User: The target is a LysR substrate-binding domain-containing protein from Mycobacteriaceae.

Target sequence: MKWHPLFTQPLYAVVDPEHPLAHREVIGFEELAGQPFVALDRNHTLRRIFDDACERHGIRPTIAFEGADICTLRGLIGAGLGVGVLPRAATPPPDIVEIAVDDTQLVRPIAVGWMTNRYLPPSAAAFRDTVIASCGLPEHDFKSAARRIAG

Starting binder sequence: GSYNYPIILFLDGNKLYFQTEGNPEALSIELPPFISPEFARDLFSLIIYALDNDLSSEEVIELLKKFLRKHGYDPDDYEIDRKPFPEFEEEQ

Here is the predicted structure of the unmutated complex.
């Protein structure tokens, strides 16, 4: 199997609006120490990124809830059941606050992969090559094109 | 050994698999035999839009059908399915 990076997405601390950190623009990751965490289960790649960040900062997290998807986790955070470390929502719900974290390694890499021991048809190769070449396009251009398709 | 890479897009044969925020399983779409760069860019942008907006599987499937029609393809001719996301481990 081979893969190629495309871009990265920063992860944010996510809290309910009544949380003491909710008014902060930027925090250090260590400021989340001692909080009850709402985390993805171990099958999700974002969980590994979270666990690695905890290790880098010397934090042993208390996982109060585990969920299967980010949308569910945002709901639990909004209900006041814990804090999370998640990608930014394009349209954040009004019951959460997203806070920047001063950790340049706290990112979700986005990549494209393919099998090397199987034939890759011309259209699949063209898709791969096109998205790799599109790395570095402004985020606005991607979102504008998608919004026109959606509607 | 096994490597758990944060790969969201995966190509296997003529199918593209991808993950969305609102879907614990992957979605797949069958690619036409020949595609334009515009087709590829639009499909990629749709996937990122779905990721950014926490769209459900049903919402994404409907957007994929609209996308195919926009590019002159009949959605009934191309498979769009819920699938387990392919493992990225090398075969033993």
């Amino acid at each position: 199997m081979k893969w190629h990076p495309l871009f990265t997405q920063p992860l944010y601390a996510v809290v309910d609006p009544e949380h003491p950190l909710a008014h902060r623009e930027v925090i250090g990751f260590e400021e989340l120490a001692g909080q009850p965490f709402v985390a993805l289960d171990r099958n999700h790649t974002l969980r590994r990124i979270f666990d690695d960040a905890c290790e880098r900062h010397g934090i042993r997290p208390t996982i109060a809830f585990e969920g299967a998807d980010i949308c569910t986790l945002r709901g639990l955070i909004g209900a006041g059941l814990g804090v999370g470390v998640l990608p930014r929502a394009a349209t954040p719900p009004p019951d959460i606050v997203e806070i920047a974290v001063d950790d340049t390694q706290l990112v979700r890499p986005i990549a494209v992969g393919w099998m090397t021991n199987r034939y890759l048809p011309p259209s699949a190769a063209a898709f791969r090559d096109t998205v790799i070449a599109s790395c570095g396009l402004p985020e606005h251009d991607f979102k504008s094109a998608a919004r026109r398709i959606a509607g | 050994g096994s490597y758990n890479y944060p790969i969201i897009l995966f190509l296997d044969g003529n199918k593209l698999y991808f993950q969305t925020e609102g879907n614990p399983e992957a979605l797949s779409i069958e690619l036409p035999p020949f595609i334009s760069p515009e087709f590829a860019r639009d499909l990629f942008s749709l996937i990122i839009y779905a990721l950014d907006n926490d769209l459900s599987s049903e919402e994404v499937i409907e957007l994929l059908k609209k996308f195919l029609r926009k590019h002159g393809y009949d959605p009934d001719d191309y498979e769009i399915d819920r699938k387990p996301f392919p493992e990225f481990e090398e075969e033993q």

Reply: All the structures and changes in binding discussed here are computed predictions, not measurements.

User: The first design changes the binder's tyrosine 49 to asparagine and glutamate 91 to threonine. Tyr49 rests against the target's Ala146, Arg147 and Ala150, while Glu91 grazes its Asn117. What happens?

Reply: Predicted binding is essentially unchanged, so neither mutation is kept. The binder shifts, Asn49 finds no stable partner, and Thr91 hydrogen-bonds to the backbone of target Met1. Gains and losses may cancel.

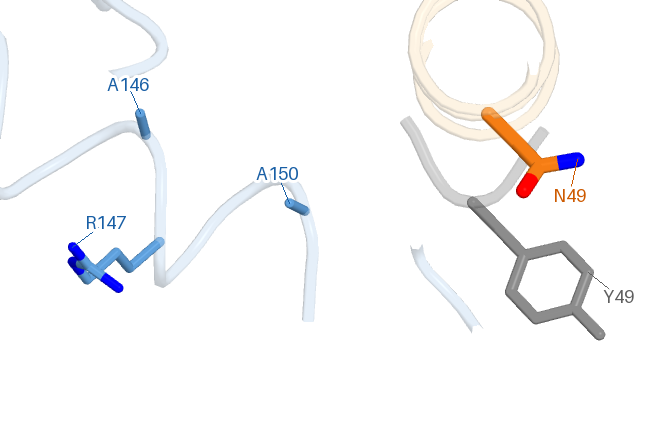
Tyrosine 49 to asparagine near target Ala146, Arg147 and Ala150, with the old side chain gray, the new one orange and target residues blue. Dashes in these pictures mark polar contacts in a single prediction; the text counts only contacts that most of the models share.

User: What about phenylalanine 34 to tyrosine with phenylalanine 88 to arginine? These loop residues brush target Ser123 and lie against target Met1, respectively.

Reply: The calculation has no real preference, and the starting sequence remains the working design. Tyr34 makes no lasting contact and Arg88 only skims target Asn43, suggesting that both positions are peripheral.

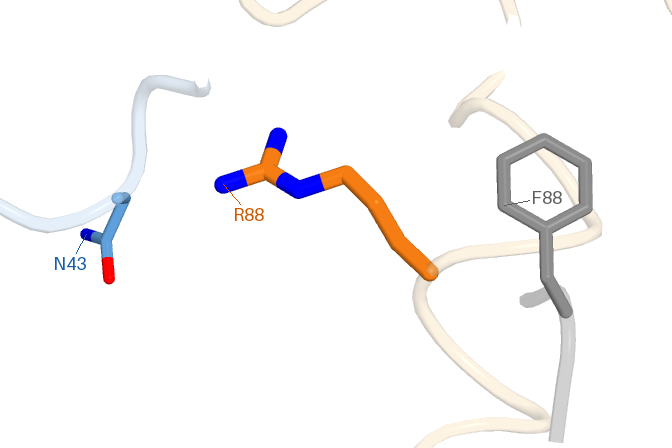
Phenylalanine 88 to arginine near target Asn43, with the old binder overlaid on the new pose.

User: Binder Glu21, in a loop, touches target Ile70 and forms a salt bridge with target Arg108. How does glutamate 21 to asparagine fare?

Reply: Predicted affinity stays about level, and the mutation is set aside. Asn21 still meets Ile70 and hydrogen-bonds to Arg108, which may substitute for the charge pair in this pose.

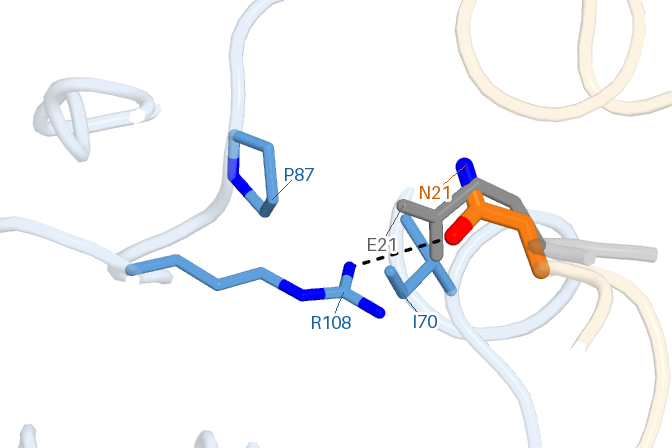
Glutamate 21 to asparagine, with target Ile70, Pro87 and Arg108.

User: Next come leucine 9 to isoleucine and asparagine 53 to aspartate. Leu9, in the binder's first strand, bonds backbone to backbone with target Ala111 and Gly113 and touches Val112. Asn53, in its first helix, only just reaches target Ala90 and Thr91.

Reply: Predicted affinity is much higher, and this becomes the working design. Ile9 keeps the backbone bonds and now contacts target Phe127. Asp53 forms a salt bridge with target Arg74 and hydrogen-bonds to Ala90 and Thr91, while binder Ile7 gains a backbone bond to target Pro109. Isoleucine suits strands and aspartate complements arginine, so either mutation or both could be responsible.

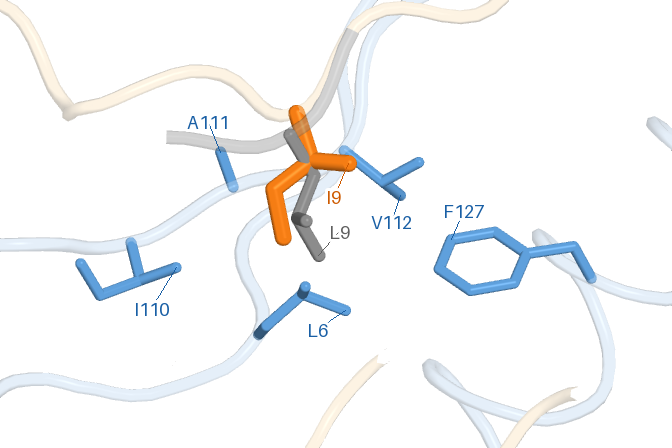
Leucine 9 to isoleucine, with target Leu6, Ile110, Ala111, Val112 and Phe127.

User: Just before that strand, binder Pro6 leans on target Pro109. What does proline 6 to glycine do?

Reply: It leaves predicted binding about the same and is not adopted. Gly6 only grazes target Thr45 and Pro109, so the ring seems dispensable at this stage.

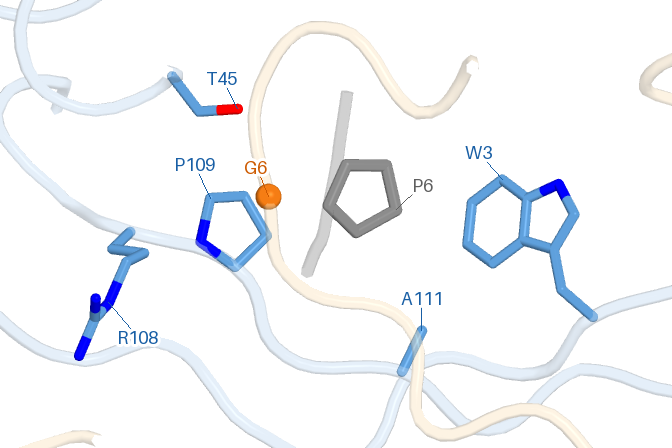
Proline 6 to glycine, with target Trp3, Thr45, Arg108, Pro109 and Ala111.

User: And isoleucine 9 to alanine with phenylalanine 88 to leucine? Ile9 has its backbone bonds and target Phe127, and Phe88 touches target Met1.

Reply: The calculation strongly disfavors the pair, so both are dropped. Ala9 loses Phe127 and the bond to target Ala111, binder Ile7 slips off target Pro109, and Leu88 has no steady partner. Since replacing Phe88 is tolerated in an earlier design, the smaller side chain at position 9 is the likelier cause, though it is not isolated.

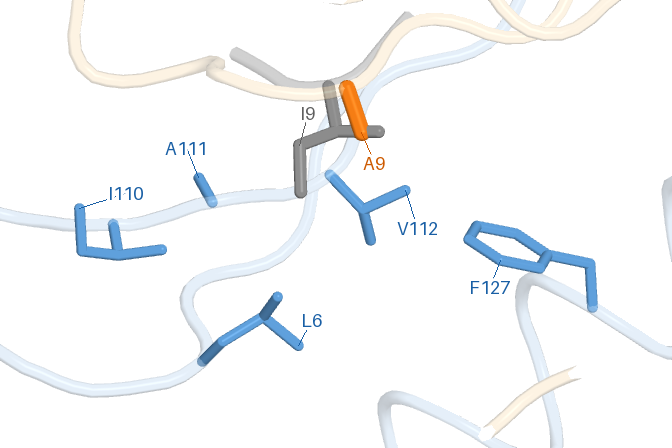
Isoleucine 9 to alanine, with target Leu6, Ile110, Ala111, Val112 and Phe127.

User: In the binder's N-terminal loop, Asn4 lightly brushes target Arg48 and Ile49. What comes of asparagine 4 to aspartate?

Reply: Predicted binding is improved, and the mutation joins the working design. Asp4 itself holds no steady contact, but binder Ser2 now settles against target Ile49 and hydrogen-bonds to the backbone of Gln105 and Val107. The effect looks indirect, perhaps through a better-placed loop or a distant attraction to Arg48.

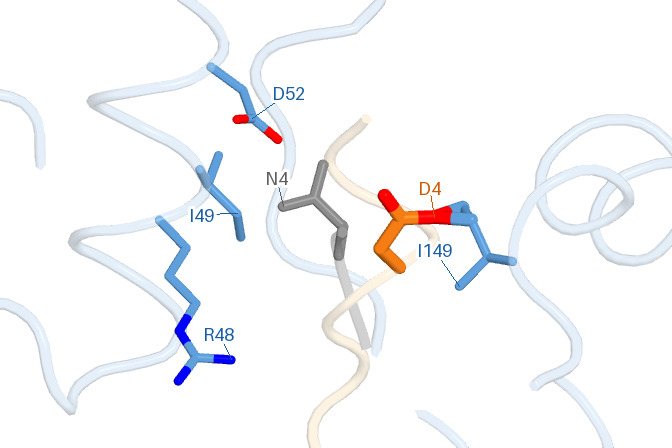
Asparagine 4 to aspartate, with target Arg48, Ile49, Asp52 and Ile149.

User: How does proline 6 to glycine behave in this background, where Pro6 still rests on target Pro109?

Reply: Here predicted affinity is lower, so proline stays. Gly6 again makes only glancing contact, and binder Ser2 loses its new hold. Proline's rigidity may matter once there is a docked N-terminus to keep in place.

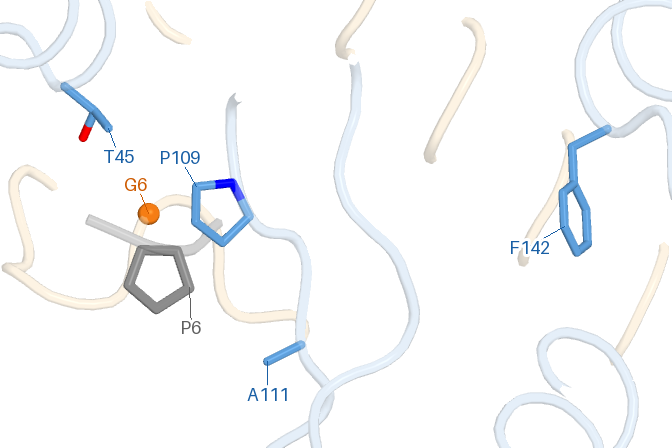
Proline 6 to glycine, with target Thr45, Pro109, Ala111 and Phe142.

User: The binder's helical Asp52 hydrogen-bonds to target Gln9, bonds through the backbone with Arg74 and forms a salt bridge with Arg108. What about aspartate 52 to asparagine?

Reply: That is disfavored by the calculation and left out. Asn52 keeps the Gln9 and Arg74 bonds but cannot form the salt bridge, and binder Asp53 loses its hydrogen bonds to target Thr91. With the shape nearly identical, the missing charge probably explains the result.

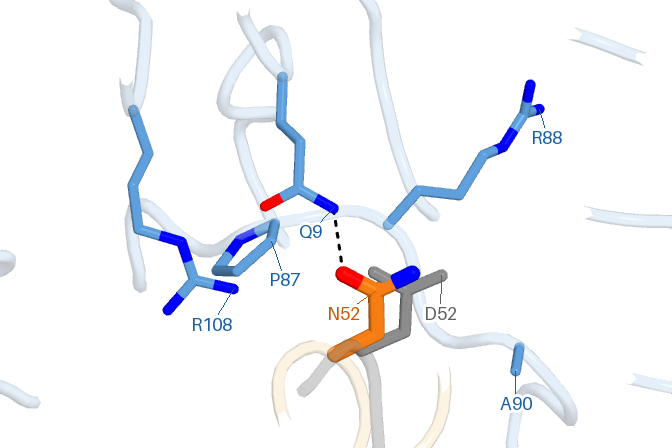
Aspartate 52 to asparagine, with target Gln9, Pro87, Arg88, Ala90 and Arg108.

User: Another design combines serine 2 to threonine and isoleucine 7 to valine. Ser2 touches target Ile49 and bonds to Gln105 and Val107. Ile7 lies against target Arg108 and Ile110 and pairs with the backbone of Pro109 and Ala111.

Reply: Predicted binding hardly moves, and the working design stands. Val7, also branched and suited to strands, preserves the contacts of Ile7. Thr2 gives up the hydrogen bonds while binder Tyr3 picks up target Trp3 and Pro5, so the Ser2 bonds appear replaceable.

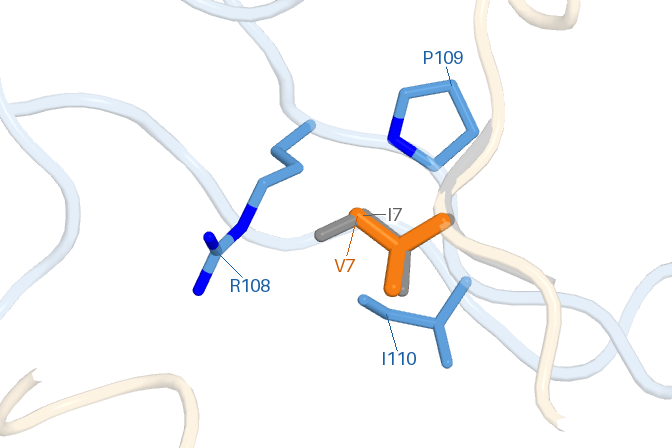
Isoleucine 7 to valine, with target Arg108, Pro109 and Ile110.

User: Binder Tyr5 nestles among target Thr45, Arg48 and Ile49 and hydrogen-bonds to the target's own Asp52. What follows from tyrosine 5 to arginine?

Reply: Predicted binding is sharply reduced, and tyrosine is retained. Arg5 finds no stable contact, and binder Ser2 comes loose too. Arginine lacks the flat ring that seems to fit here, and Arg48 may repel it.

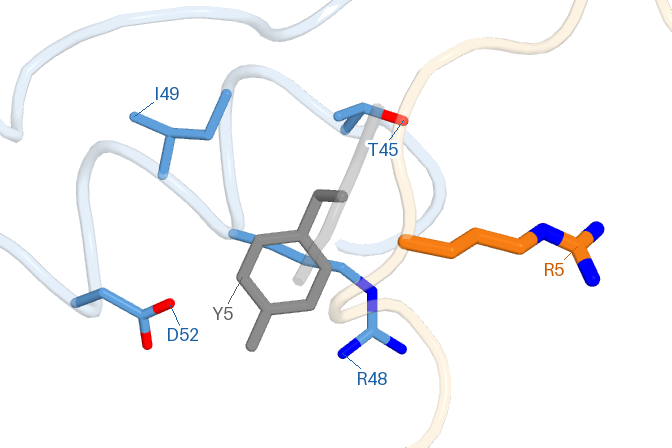
Tyrosine 5 to arginine, with target Thr45, Arg48, Ile49 and Asp52.

User: Consider tyrosine 3 to histidine together with proline 6 to glycine. Tyr3 contacts target Thr8, Val107 and Pro109, the last shared with Pro6.

Reply: Predicted affinity is far lower, and neither is carried forward. His3 merely skims target Thr45, Gly6 forms a backbone bond with target Ala111, and binder Ser2 detaches. The drop exceeds that for glycine alone, suggesting that the larger, more hydrophobic tyrosine helps seat the loop.

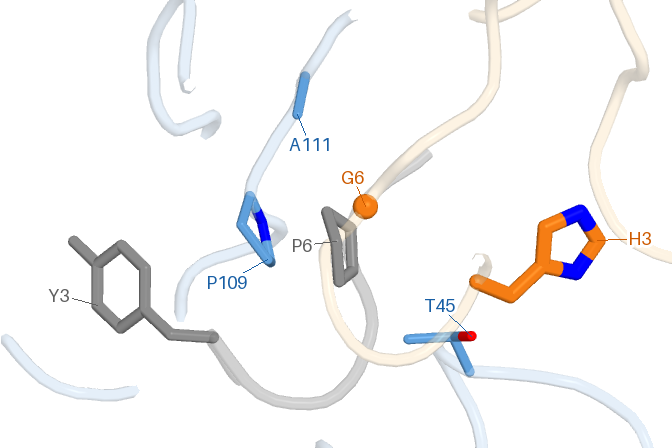
Tyrosine 3 to histidine and proline 6 to glycine, with target Thr45, Pro109 and Ala111 and the old binder overlaid on the new pose.

User: Binder Glu21 now touches target Leu40, His44 and Ile70, with a backbone hydrogen bond involving His44 and its salt bridge to Arg108. How does glutamate 21 to asparagine do here?

Reply: This time it is heavily disfavored by the calculation, and glutamate remains. Asn21 keeps only Ile70, and the binder's N-terminus rearranges. Glutamate has more partners than in the starting pose, which may be why a shorter, neutral residue no longer suffices.

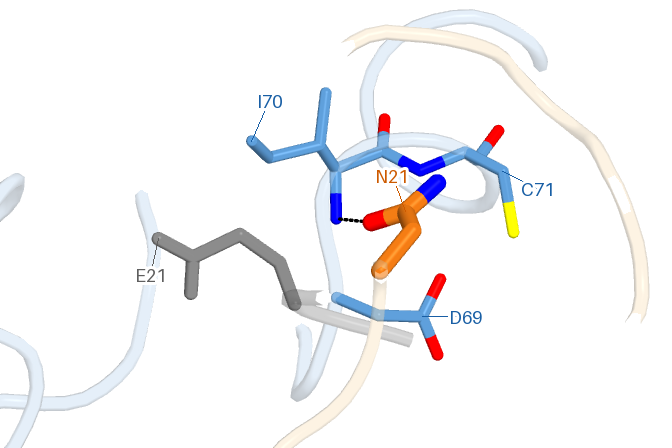
Glutamate 21 to asparagine, with target Asp69, Ile70 and Cys71 and the old binder overlaid on the new pose.

User: And glutamate 21 to threonine, starting from those same contacts?

Reply: Predicted binding is greatly reduced, so it is discarded. Thr21 only grazes target His44 and Ala68, and binder Ser2 loses its grip. Both replacements suggest that this pose needs glutamate's reach, its charge or both.

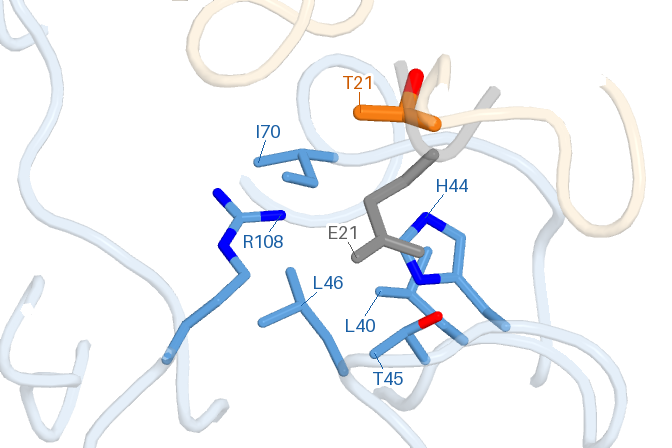
Glutamate 21 to threonine, with target Leu40, His44, Thr45, Leu46, Ile70 and Arg108.

User: Next door, binder Gly22 makes faint contact with target Ala68 and Asp69. What about glycine 22 to glutamate?

Reply: The mutation gives much lower predicted affinity and is not kept. Glu22 gains no firm partner, and binder Ser2 is dislodged. The local contacts explain little, but repulsion from Asp69 or the loss of glycine's backbone freedom could contribute.

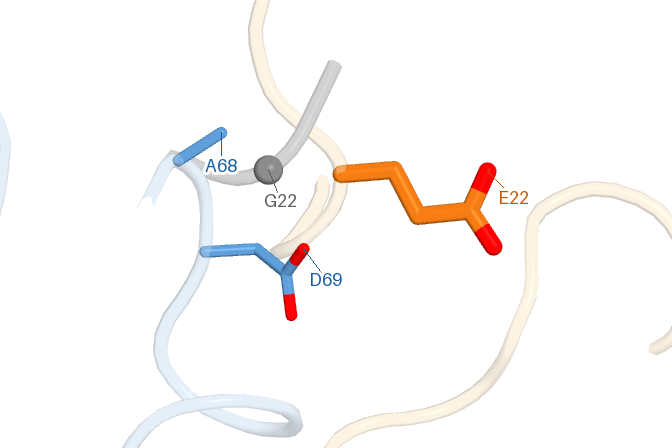
Glycine 22 to glutamate, with target Ala68 and Asp69.

User: Binder Asn14, in a loop, just reaches target Pro121. What does asparagine 14 to phenylalanine do?

Reply: Predicted binding is reduced, so asparagine stays. Phe14 does settle against Pro121, and binder Pro33 gains a backbone bond to target Ser123, so the contacts do not explain the loss. Asparagine may simply suit the loop's shape better.

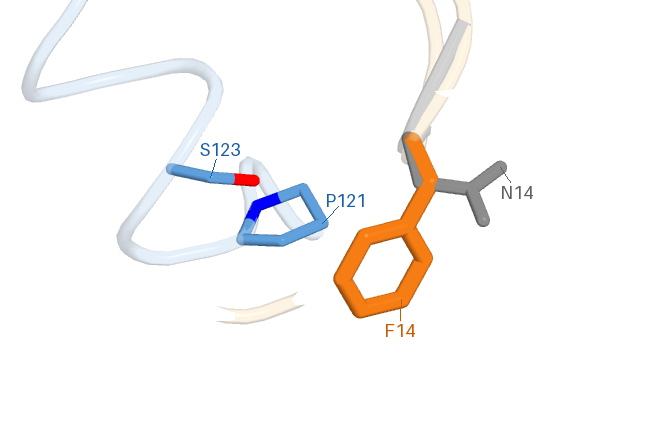
Asparagine 14 to phenylalanine, with target Pro121 and Ser123.

User: Which design is best overall?

Reply: It is the one carrying leucine 9 to isoleucine, asparagine 53 to aspartate and asparagine 4 to aspartate. Its predicted affinity is far higher than the starting binder's, and its interface is modelled with confidence.

Final sequence: GSYDYPIIIFLDGNKLYFQTEGNPEALSIELPPFISPEFARDLFSLIIYALDDDLSSEEVIELLKKFLRKHGYDPDDYEIDRKPFPEFEEEQ

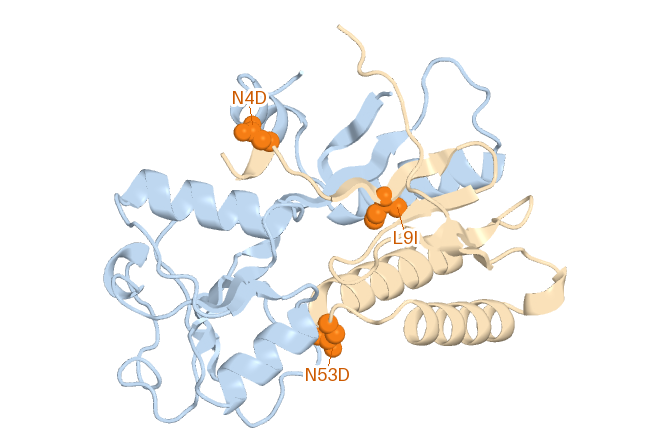
The whole final complex, with the target pale blue, the binder pale orange and the side chains that differ from the start as orange spheres.

User: What does this target want from a binder?

Reply: The predictions favor a binder strand, positions 7 to 11, paired with the target's backbone from Pro109 to Gly113. Isoleucine or valine fits at 7, and isoleucine at 9 reaches target Phe127. Binder Leu11, Leu16, Ile35, Leu43 and Phe44 also surround that ring with hydrophobic side chains, though none is varied here.

They also favor acidic binder residues facing the target's arginines: Glu21 and Asp52 at Arg108, and Asp53 at Arg74. The binder's N-terminal loop does best with tyrosines at 3 and 5, aspartate at 4 and proline at 6, while positions 34, 49, 88 and 91 look tolerant in the starting pose.

The calculation argues against neutralizing binder Glu21 or Asp52, placing arginine at 5, glutamate at 22 or phenylalanine at 14, and probably shrinking position 9. Mutations at 6 and 21 that seem harmless early are disfavored once the modelled interface is more developed.